The target is the 2Fe-2S ferredoxin of Buchnera aphidicola subsp. Schizaphis graminum.

Target sequence: MPKIFFLPHKLLLPKGGCFECKEGETILNVALKNNIKLEHACEKSCACSTCHCIIRKGFLSLSGWSEKEEDVLDKAWGLESTSRLSCQAIIGNIDIEVQIPLYNTNYIIEN

Starting antibody Fv, numbered sequentially along each chain: VH: QVQLVQSGAEVKKPGASVKVSCKAFGYTFTDDVIHWVRQAPGQGLEWVGWISLGYDPINYAQKFQGRVTMTRDTSISTAYMELSRLRSDDTAVYYCARSTLDTPEMGIWGQGTMVTVSS VL: DIQMTQSPSSVSASVGDRVTIACRASESRRRWINWYQQRPGKAPQLLIYAKNKLQSGVPSRFSGSGSGTDFTLTINSLQPEDFATYYCQQFDGLGSTFGGGTKLEIK

A model of the two together, with the target as the first chain:
């Protein structure tokens, strides 16, 4: 079974974490299953940009992205070349390393 | 020095199969992705598919689905591409090229393997 | 699969000229457009990755740009070693597609 490594995040996961996951799950689903509260503030999001994450390892193993995901990501604060929306990124069969951005300000411009 | 060295030229008849090898030198094999790219004489580049060398994610271009198989042997740092039911329009130079699992650009290329399919 | 349409198919230019090569994707791709140079009889070499990032060791006269479906490679002040064939490539998270190539010839 693949593993997901979340890098340390001061607010959500100060020591980081390593969790088992299944092919076909989204990164967001795995985060929520393990009490990483990526999107508990629903009024801050039309869903997708509040779940912005950056893939540090295994980017090529994830599902492809749509033009819609690309457009939403273009408005995200802290966008990098391996950024994904965790609600859209489907886990394959390779271990991945994920960084959650430090600031929630990425989500304000969605409204 | 990081290198990819491919097996030698092959001449095949229509209906046969060919298996091209790509051996990696000068680095750890398990964290890389090997892409296969072909080029018919006088034509452009065509992506065939990719294989992770440390894991089993394999994806083939739709055109080759059902005819191509990519494998690896990590003990000898070698990737393989096998193309079956060969046709004359499969005549091409077949390249292997390396990216990491982290980003898709193909920074290191093998020298190419000419595969000629003729009756 | 996403198609990449590359134009022109060939161009003649002189040393010192500025040349622009275009590539159009069938769908929008904003971050993962790569460009390769291929000299006759040689394997391709990476020039530009992620639309506009220069590969280590590539001269600064090469640059990439684009938005939406339209992407360009620009070569400022052509040098003799720049006469080659150029390919764009997209990556969509599942696989890759190359453009048809542009042959750059000495005038």
């Amino acid at each position: 079974m693949p593993k997901i490594f979340f890098l340390p995040h001061k607010l959500l996961l100060p020591k980081g974490g390593c969790f088992e996951c299944k092919e076909g799950e989204t990164i967001l689903n795995v985060a929520l299953k393990n009490n990483i509260k990526l999107e508990h503030a629903c009024e801050k999001s039309c869903a997708c940009s509040t779940c912005h994450c950056i893939i540090r390892k295994g980017f090529l193993s994830l599902s492809g992205w749509s033009e819609k995901e690309e457009d939403v990501l273009d408005k995200a604060w802290g966008l990098e070349s391996t950024s994904r929306l965790s609600c859209q990124a489907i886990i394959g069969n390779i271990d991945i390393e994920v960084q959650i951005p430090l600031y929630n300000t990425n989500y304000i411009i969605e409204n | 020095q990081v290198q990819l060295v491919q097996s030698g030229a092959e001449v095949k008849k229509p209906g046969a199969s060919v298996k091209v090898s790509c051996k990696a030198f000068g680095y750890t094999f398990t964290d890389d992705v090997i892409h296969w790219v072909r080029q018919a004489p006088g034509q452009g580049l065509e992506w065939v598919g990719w294989i992770s060398l440390g894991y089993d994610p394999i994806n083939y271009a739709q055109k080759f689905q059902g005819r191509v198989t990519m494998t690896r042997d990590t003990s000898i740092s070698t990737a393989y591409m096998e193309l079956s039911r060969l046709r004359s329009d499969d005549t091409a130079v077949y390249y292997c090229a390396r990216s990491t699992l982290d980003t898709p650009e193909m920074g290191i290329w093998g020298q190419g393997t000419m595969v000629t399919v003729s009756s | 699969d996403i198609q990449m349409t590359q134009s022109p198919s060939s161009v003649s230019a002189s040393v010192g000229d500025r040349v622009t090569i275009a590539c159009r994707a069938s769908e929008s791709r904003r971050r993962w457009i790569n460009w390769y140079q291929q000299r006759p009889g040689k394997a391709p070499q990476l020039l530009i990755y992620a639309k506009n990032k220069l590969q280590s060791g590539v001269p600064s006269r090469f640059s990439g740009s684009g938005s939406g479906t339209d992407f360009t490679l620009t070569i400022n002040s052509l040098q003799p070693e720049d006469f080659a064939t150029y390919y764009c490539q997209q990556f969509d998270g599942l696989g890759s597609t190359f453009g048809g190539g542009t042959k750059l010839e000495i005038k």

All structures and outcomes here are a model's predictions, and none has been measured.

Let's talk about VH S99→Y/P104→W. VH S99 only grazes target L60, while VH P104 rests against it. The pair is predicted to hurt binding badly, so the starting design stays. The model cannot place this mutant with confidence, perhaps because two large aromatic rings don't fit around that leucine.

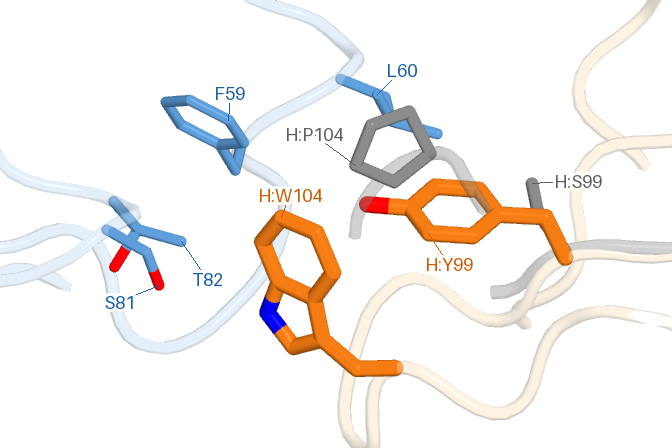
VH S99→Y/P104→W laid onto the earlier design's pose, with old side chains in gray, new ones in orange, and target F59, L60, S81 and T82 in blue. Each close-up shows one of several predicted models, with close polar atoms joined by dashes; only those that persist from model to model count as bonds in the text.

VH S99→M changes only the serine beside target L60. With it installed, the antibody is expected to be a poorer binder, and the mutation is dropped. Again no reliable pose emerges. Methionine is flexible and hydrophobic, usually good company for leucine, so the position may simply need something small.

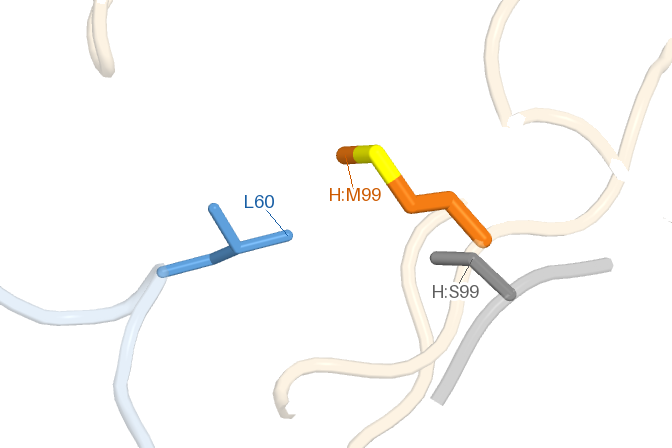
VH S99→M beside target L60.

In VH Y55→A/VL D92→N, the old tyrosine lies against target I94, and the aspartate brushes target G64 and W65. The predicted effect is favorable, making this the best design so far. VH A55 still reaches target I94, VL N92 lightly touches target W65, and VL R30 gains a salt bridge to target E67. The ring appears dispensable, and shedding a negative charge may suit this acidic surface, but neither mutation is tested alone.

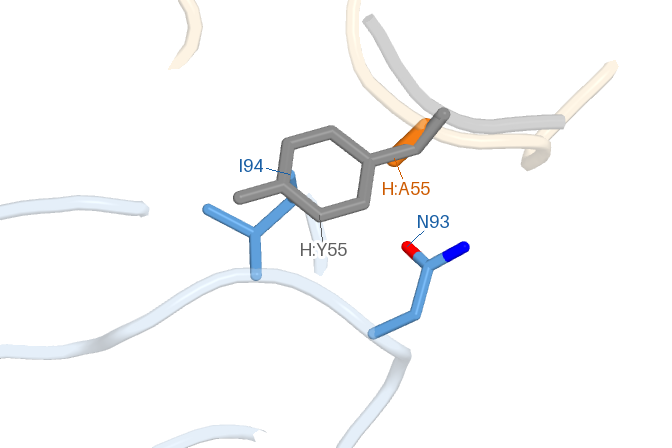
VH Y55→A near target N93 and I94, with the old binder laid onto the new pose.

VH T100→V/VL W32→Y replaces a threonine skimming target L60 and a tryptophan that sits against target F59, W65 and S81, hydrogen-bonding to the S81 backbone. When the pair is introduced, the modelled complex is much weaker, and neither is kept. The valine remains peripheral, while the tyrosine loses target W65 and the hydrogen bond, a plausible cause. VL S28 gains contact with target E67, but VL R30 loses its salt bridge there.

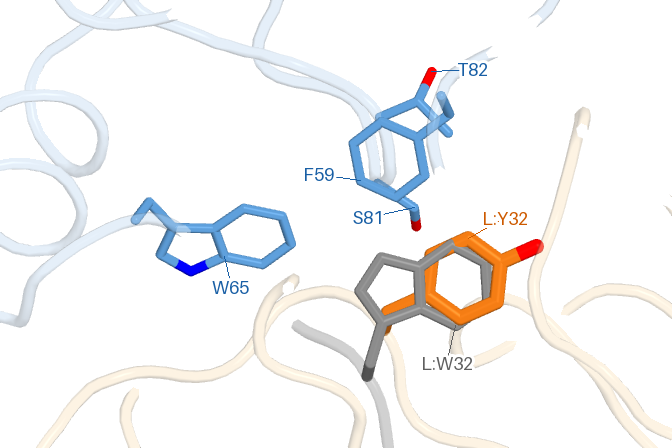
VL W32→Y among target F59, W65, S81 and T82.

VH P104→S swaps out the proline resting on target L60. The computed interface is far worse than that of the best design so far, so proline stays. The mutant has no dependable pose. Proline offers a nonpolar ring and a stiff backbone, and CDR-H3 may need both.

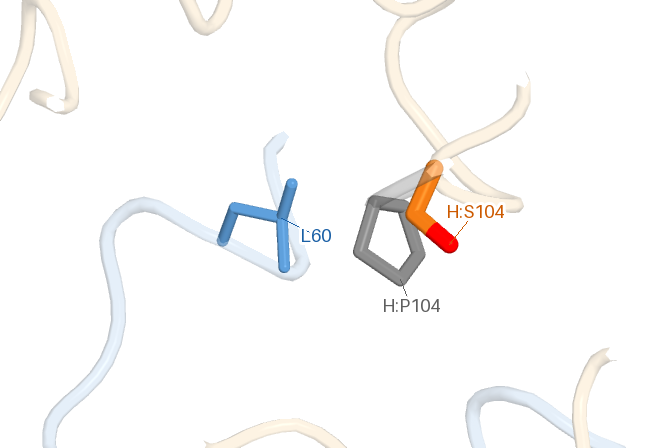
VH P104→S beside target L60.

Now consider VH T103→E/VL R29→F. The threonine grazes target L60 and T82, and the arginine forms a salt bridge with target D74. This mutant is predicted to hurt binding and is set aside. The glutamate makes little contact, the phenylalanine lies against target E70, and the bridge from VL R30 to target E67 disappears along with the one to D74. Both mutations make the binder more negative, probably a poor match for the target's acidic helix.

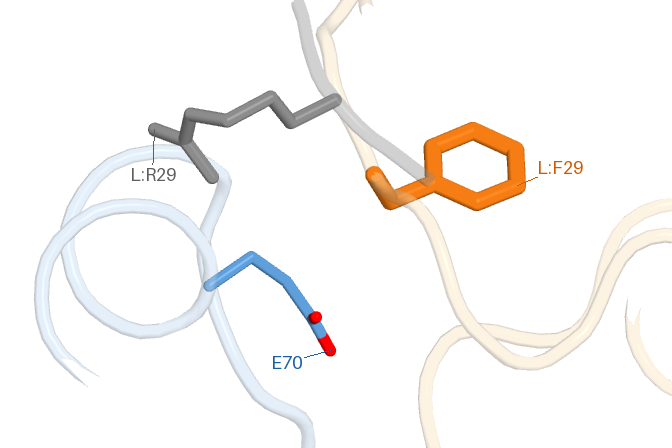
VL R29→F near target E70, with the old binder laid onto the new pose.

VL S28→H replaces a serine that only just reaches target E67. With histidine installed, the antibody is expected to be a better binder, and the mutation is carried forward. VL H28 touches target E67 and D71, hydrogen-bonding to the first through its backbone and to the second through its side chain. VH V33 now meets target L60, and VL R30 gains a backbone hydrogen bond to target E70. These gains apparently outweigh the lost salt bridges from VL R29 to target D74 and VL R30 to target E67.

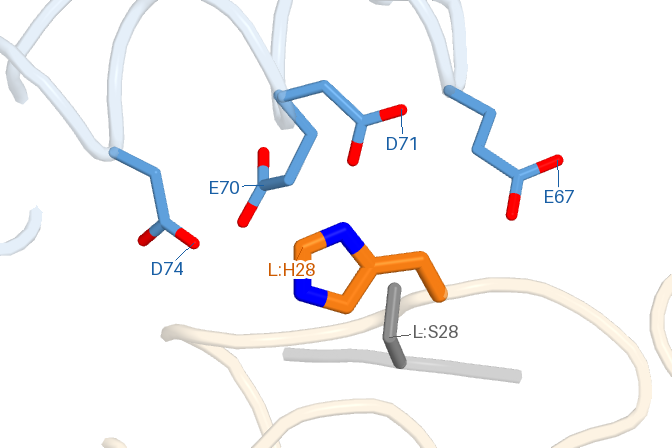
VL S28→H beside target E67, E70, D71 and D74.

VH D102→W/VL E27→N removes two acids. The aspartate leans on target K57 and hydrogen-bonds to the backbone of target G58, while the glutamate sits against the like-charged target E67. The predicted effect is strongly unfavorable, and both are discarded. No trustworthy pose remains to inspect. Easing charge repulsion should be harmless, so suspicion falls on the bulky tryptophan, without proof.

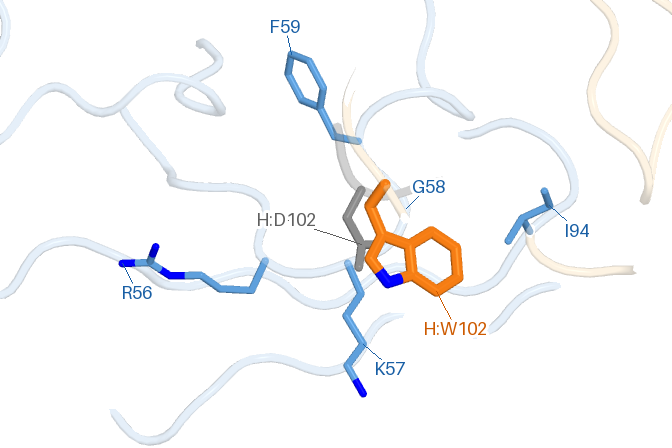
VH D102→W near target R56, K57, G58, F59 and I94.

VL R31→D/W32→S alters neighbors in CDR-L1. The arginine makes a salt bridge to target E70 and hydrogen bonds to the backbone of target S81 and S83, and the tryptophan covers target F59, W65 and S81. When both are introduced, the modelled complex is much weaker, so the pair is dropped. The aspartate touches only target S81, and the serine hardly touches anything. VL R29 and R30 pick up salt bridges to target E70, but these probably cannot replace the lost aromatic packing and hydrogen bonds.

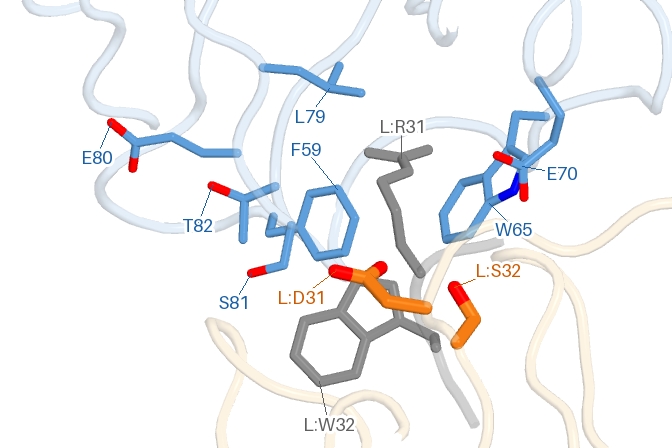
VL R31→D/W32→S with target F59, W65, E70 and L79 through T82.

VL R31→N/F91→Y changes the same arginine, plus a phenylalanine lying against target L60 and W65. The computed interface is better, and this becomes the best design so far. VL N31 keeps contact with target S81, and VL Y91 with target W65. VL H28 extends to target E70 and D74, adding a hydrogen bond to D74. VL R30 gives up its salt bridge to target D74 and now pairs with E70 and bonds to the E80 and S83 backbone. It seems to inherit the old arginine's job, though neither mutation can be credited separately.

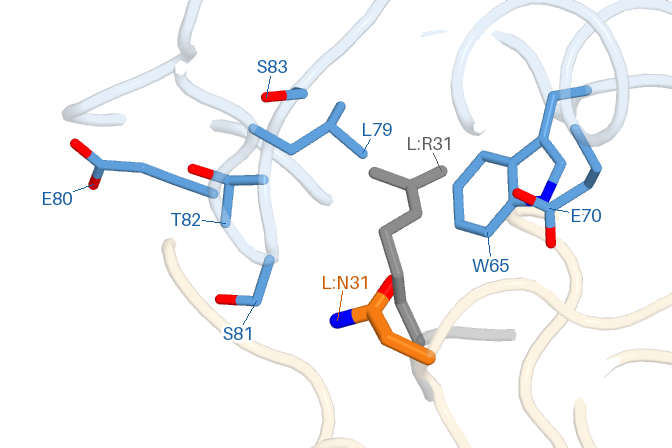
VL R31→N with target W65, E70 and L79 through S83.

Let's turn to VL G93→H, at a glycine that skims the target loop from L62 to W65. It is predicted to hurt binding severely, so glycine stays. The histidine meets target G64, but VL N92 loses a backbone hydrogen bond with target W65, and VL L94 comes off target G64. Glycine's small size or flexibility probably lets the two backbones approach.

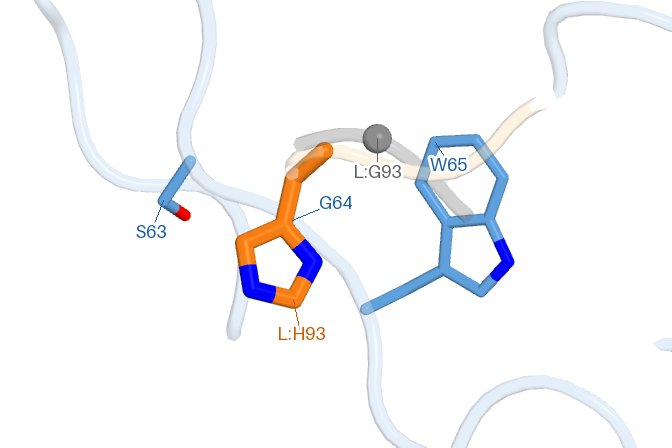
VL G93→H beside target S63, G64 and W65.

VL R30→S/Y91→L replaces the tyrosine on target W65 and the arginine that links target E70, E80 and S83 while lying along L73, D74 and L79. With these installed, the antibody is expected to be a far poorer binder, and both are rejected. The serine holds only target E70, the leucine scarcely reaches target W65, and VH L101 loses its backbone bond to target F59 as CDR-H3 contacts shift. The shorter side chains likely cannot span the same surface.

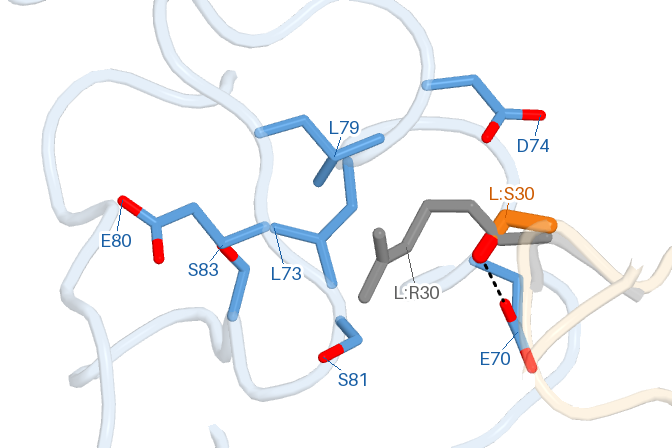
VL R30→S with target E70, L73, D74, L79, E80, S81 and S83.

In VL H28→K/W32→I, the old histidine contacts target E67, E70, D71 and D74, and the tryptophan holds target F59, W65 and S81. The predicted effect is very unfavorable, so neither is retained. The lysine only brushes the helix, suggesting that positive charge alone is no substitute for well-placed hydrogen bonds. The isoleucine keeps the tryptophan's neighbors but has no side-chain donor for the target S81 backbone.

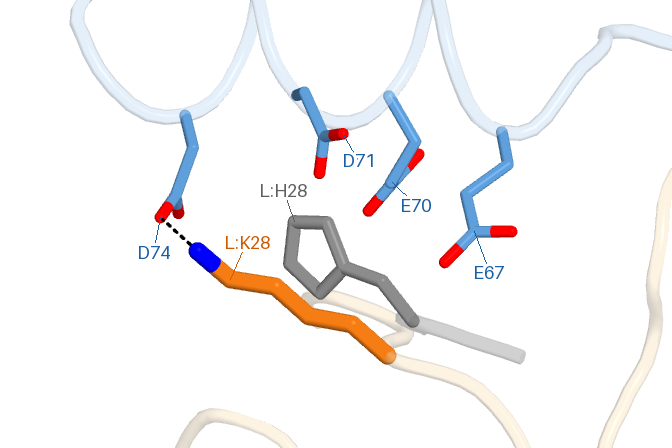
VL H28→K beside target E67, E70, D71 and D74.

VH V33→I/VL N92→L changes a valine touching target L60 and an asparagine bonded backbone to backbone with target W65. When they are introduced, the modelled complex is far weaker, and the mutant is dropped. Its pose is too uncertain for contacts to explain why. Crowding at target L60 or a reshaped CDR-L3 could be responsible.

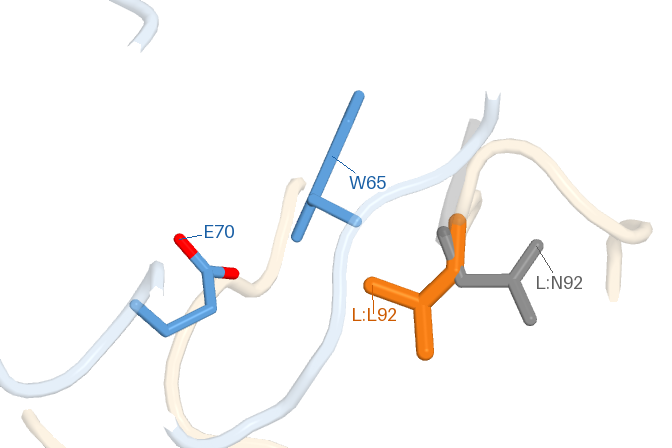
VL N92→L near target W65 and E70, with the mutant laid onto the earlier design's pose.

VH L101→K replaces a leucine that touches target I94 and pairs its backbone with that of target F59 and L60. The computed interface is worse than that of the best design so far, so leucine stays. Lysine preserves all of this and adds target G58, so the contacts don't explain the result. Partly burying a charge beside an isoleucine may be the cost.

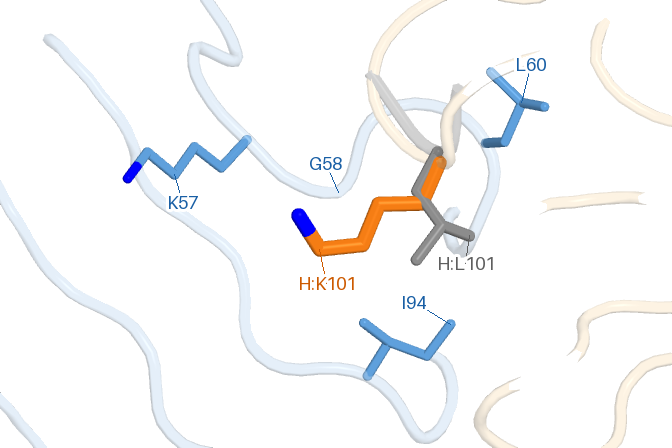
VH L101→K among target K57, G58, L60 and I94.

Take VL H28→N/W32→N, at the histidine on the target's acidic helix and the tryptophan on target F59, W65 and S81. It is predicted to hurt binding greatly and is not kept. VL N28 still touches target E70 and bonds to D71, but loses E67 and D74. VL N32 makes only glancing contacts, and VH V33 and P104 come off target L60 and F59, respectively. Asparagine is probably too small to stand in for these rings.

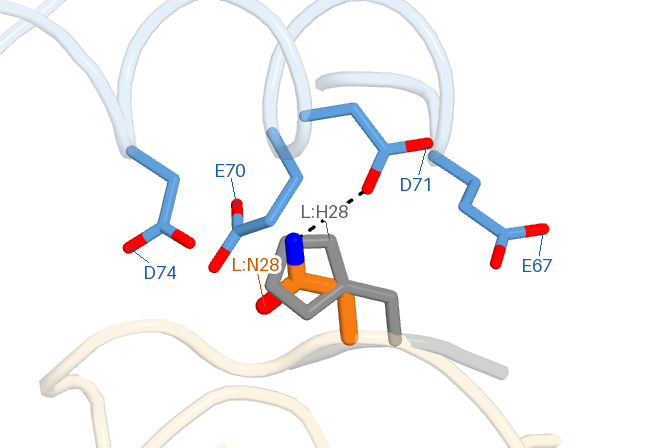
VL H28→N beside target E67, E70, D71 and D74.

VL L94→S shortens a leucine resting on target G64. With serine installed, the antibody is expected to bind about equally well, and the best design so far is unchanged. Serine hardly reaches that glycine, so the contact seems to contribute little.

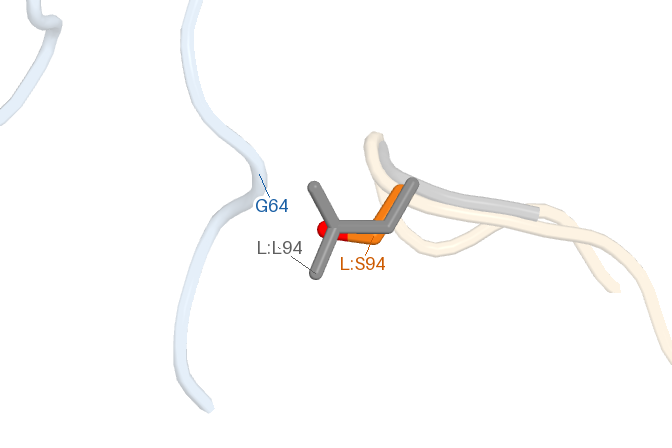
VL L94→S beside target G64.

VH D102→F/VL A50→V replaces the aspartate at target K57 and G58 and an alanine grazing target S81. The predicted effect is strongly unfavorable, and both are discarded. The model finds no convincing pose. As with tryptophan, an aromatic ring at VH 102 may be a poor replacement for a small hydrogen-bonding acid, though the valine could also contribute.

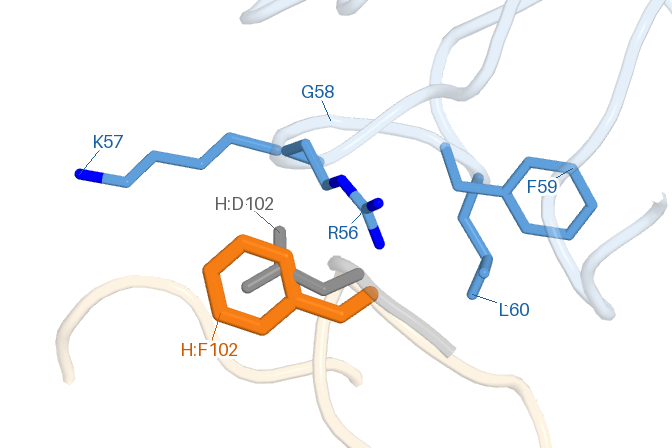
VH D102→F near target R56, K57, G58, F59 and L60.

The best design overall carries VH Y55→A and VL S28→H/R31→N/F91→Y/D92→N. Its interface is modelled with confidence, and it is predicted to bind far better than the starting design.

Final sequence: VH: QVQLVQSGAEVKKPGASVKVSCKAFGYTFTDDVIHWVRQAPGQGLEWVGWISLGADPINYAQKFQGRVTMTRDTSISTAYMELSRLRSDDTAVYYCARSTLDTPEMGIWGQGTMVTVSS VL: DIQMTQSPSSVSASVGDRVTIACRASEHRRNWINWYQQRPGKAPQLLIYAKNKLQSGVPSRFSGSGSGTDFTLTINSLQPEDFATYYCQQYNGLGSTFGGGTKLEIK

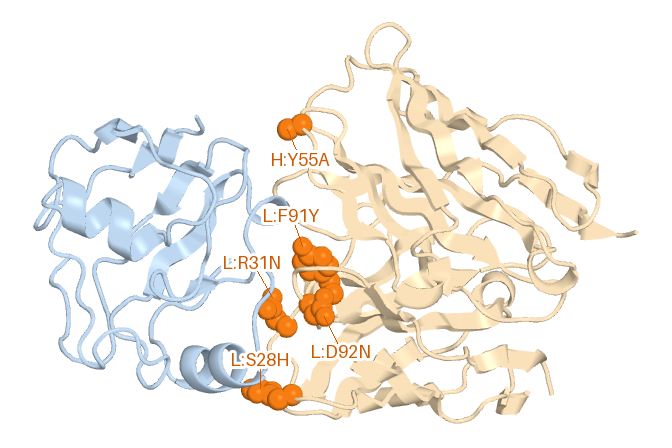
The whole final complex, with the target in pale blue, the binder in pale orange, and side chains that differ from the start as orange spheres.

So what does this target want? Along its acidic helix, from E67 to D74, the predictions favor hydrogen-bond donors with the reach to meet several partners: histidine at VL 28 and arginine at VL 30. Over target F59, W65 and S81, they favor tryptophan at VL 32, which both packs and hydrogen-bonds, with an aromatic ring at VL 91. Around target K57 to L60 and I94, they favor leucine at VH 101, aspartate at VH 102 and proline at VH 104, flanked by nonpolar contacts from VH V33, W50, A55 and P57. The preferences at VL 30, 32 and 91 and VH 102 rest on paired mutations, so they are less certain.

The predictions argue against bulk at VH 99 or VL 93, a positive charge at VH 101, and smaller side chains at VL 28, 30 or 32. They also favor preserving the backbone hydrogen bonds of VH L101 and VL N92, while VH 55, VL 31 and VL 94 appear to leave some room for change.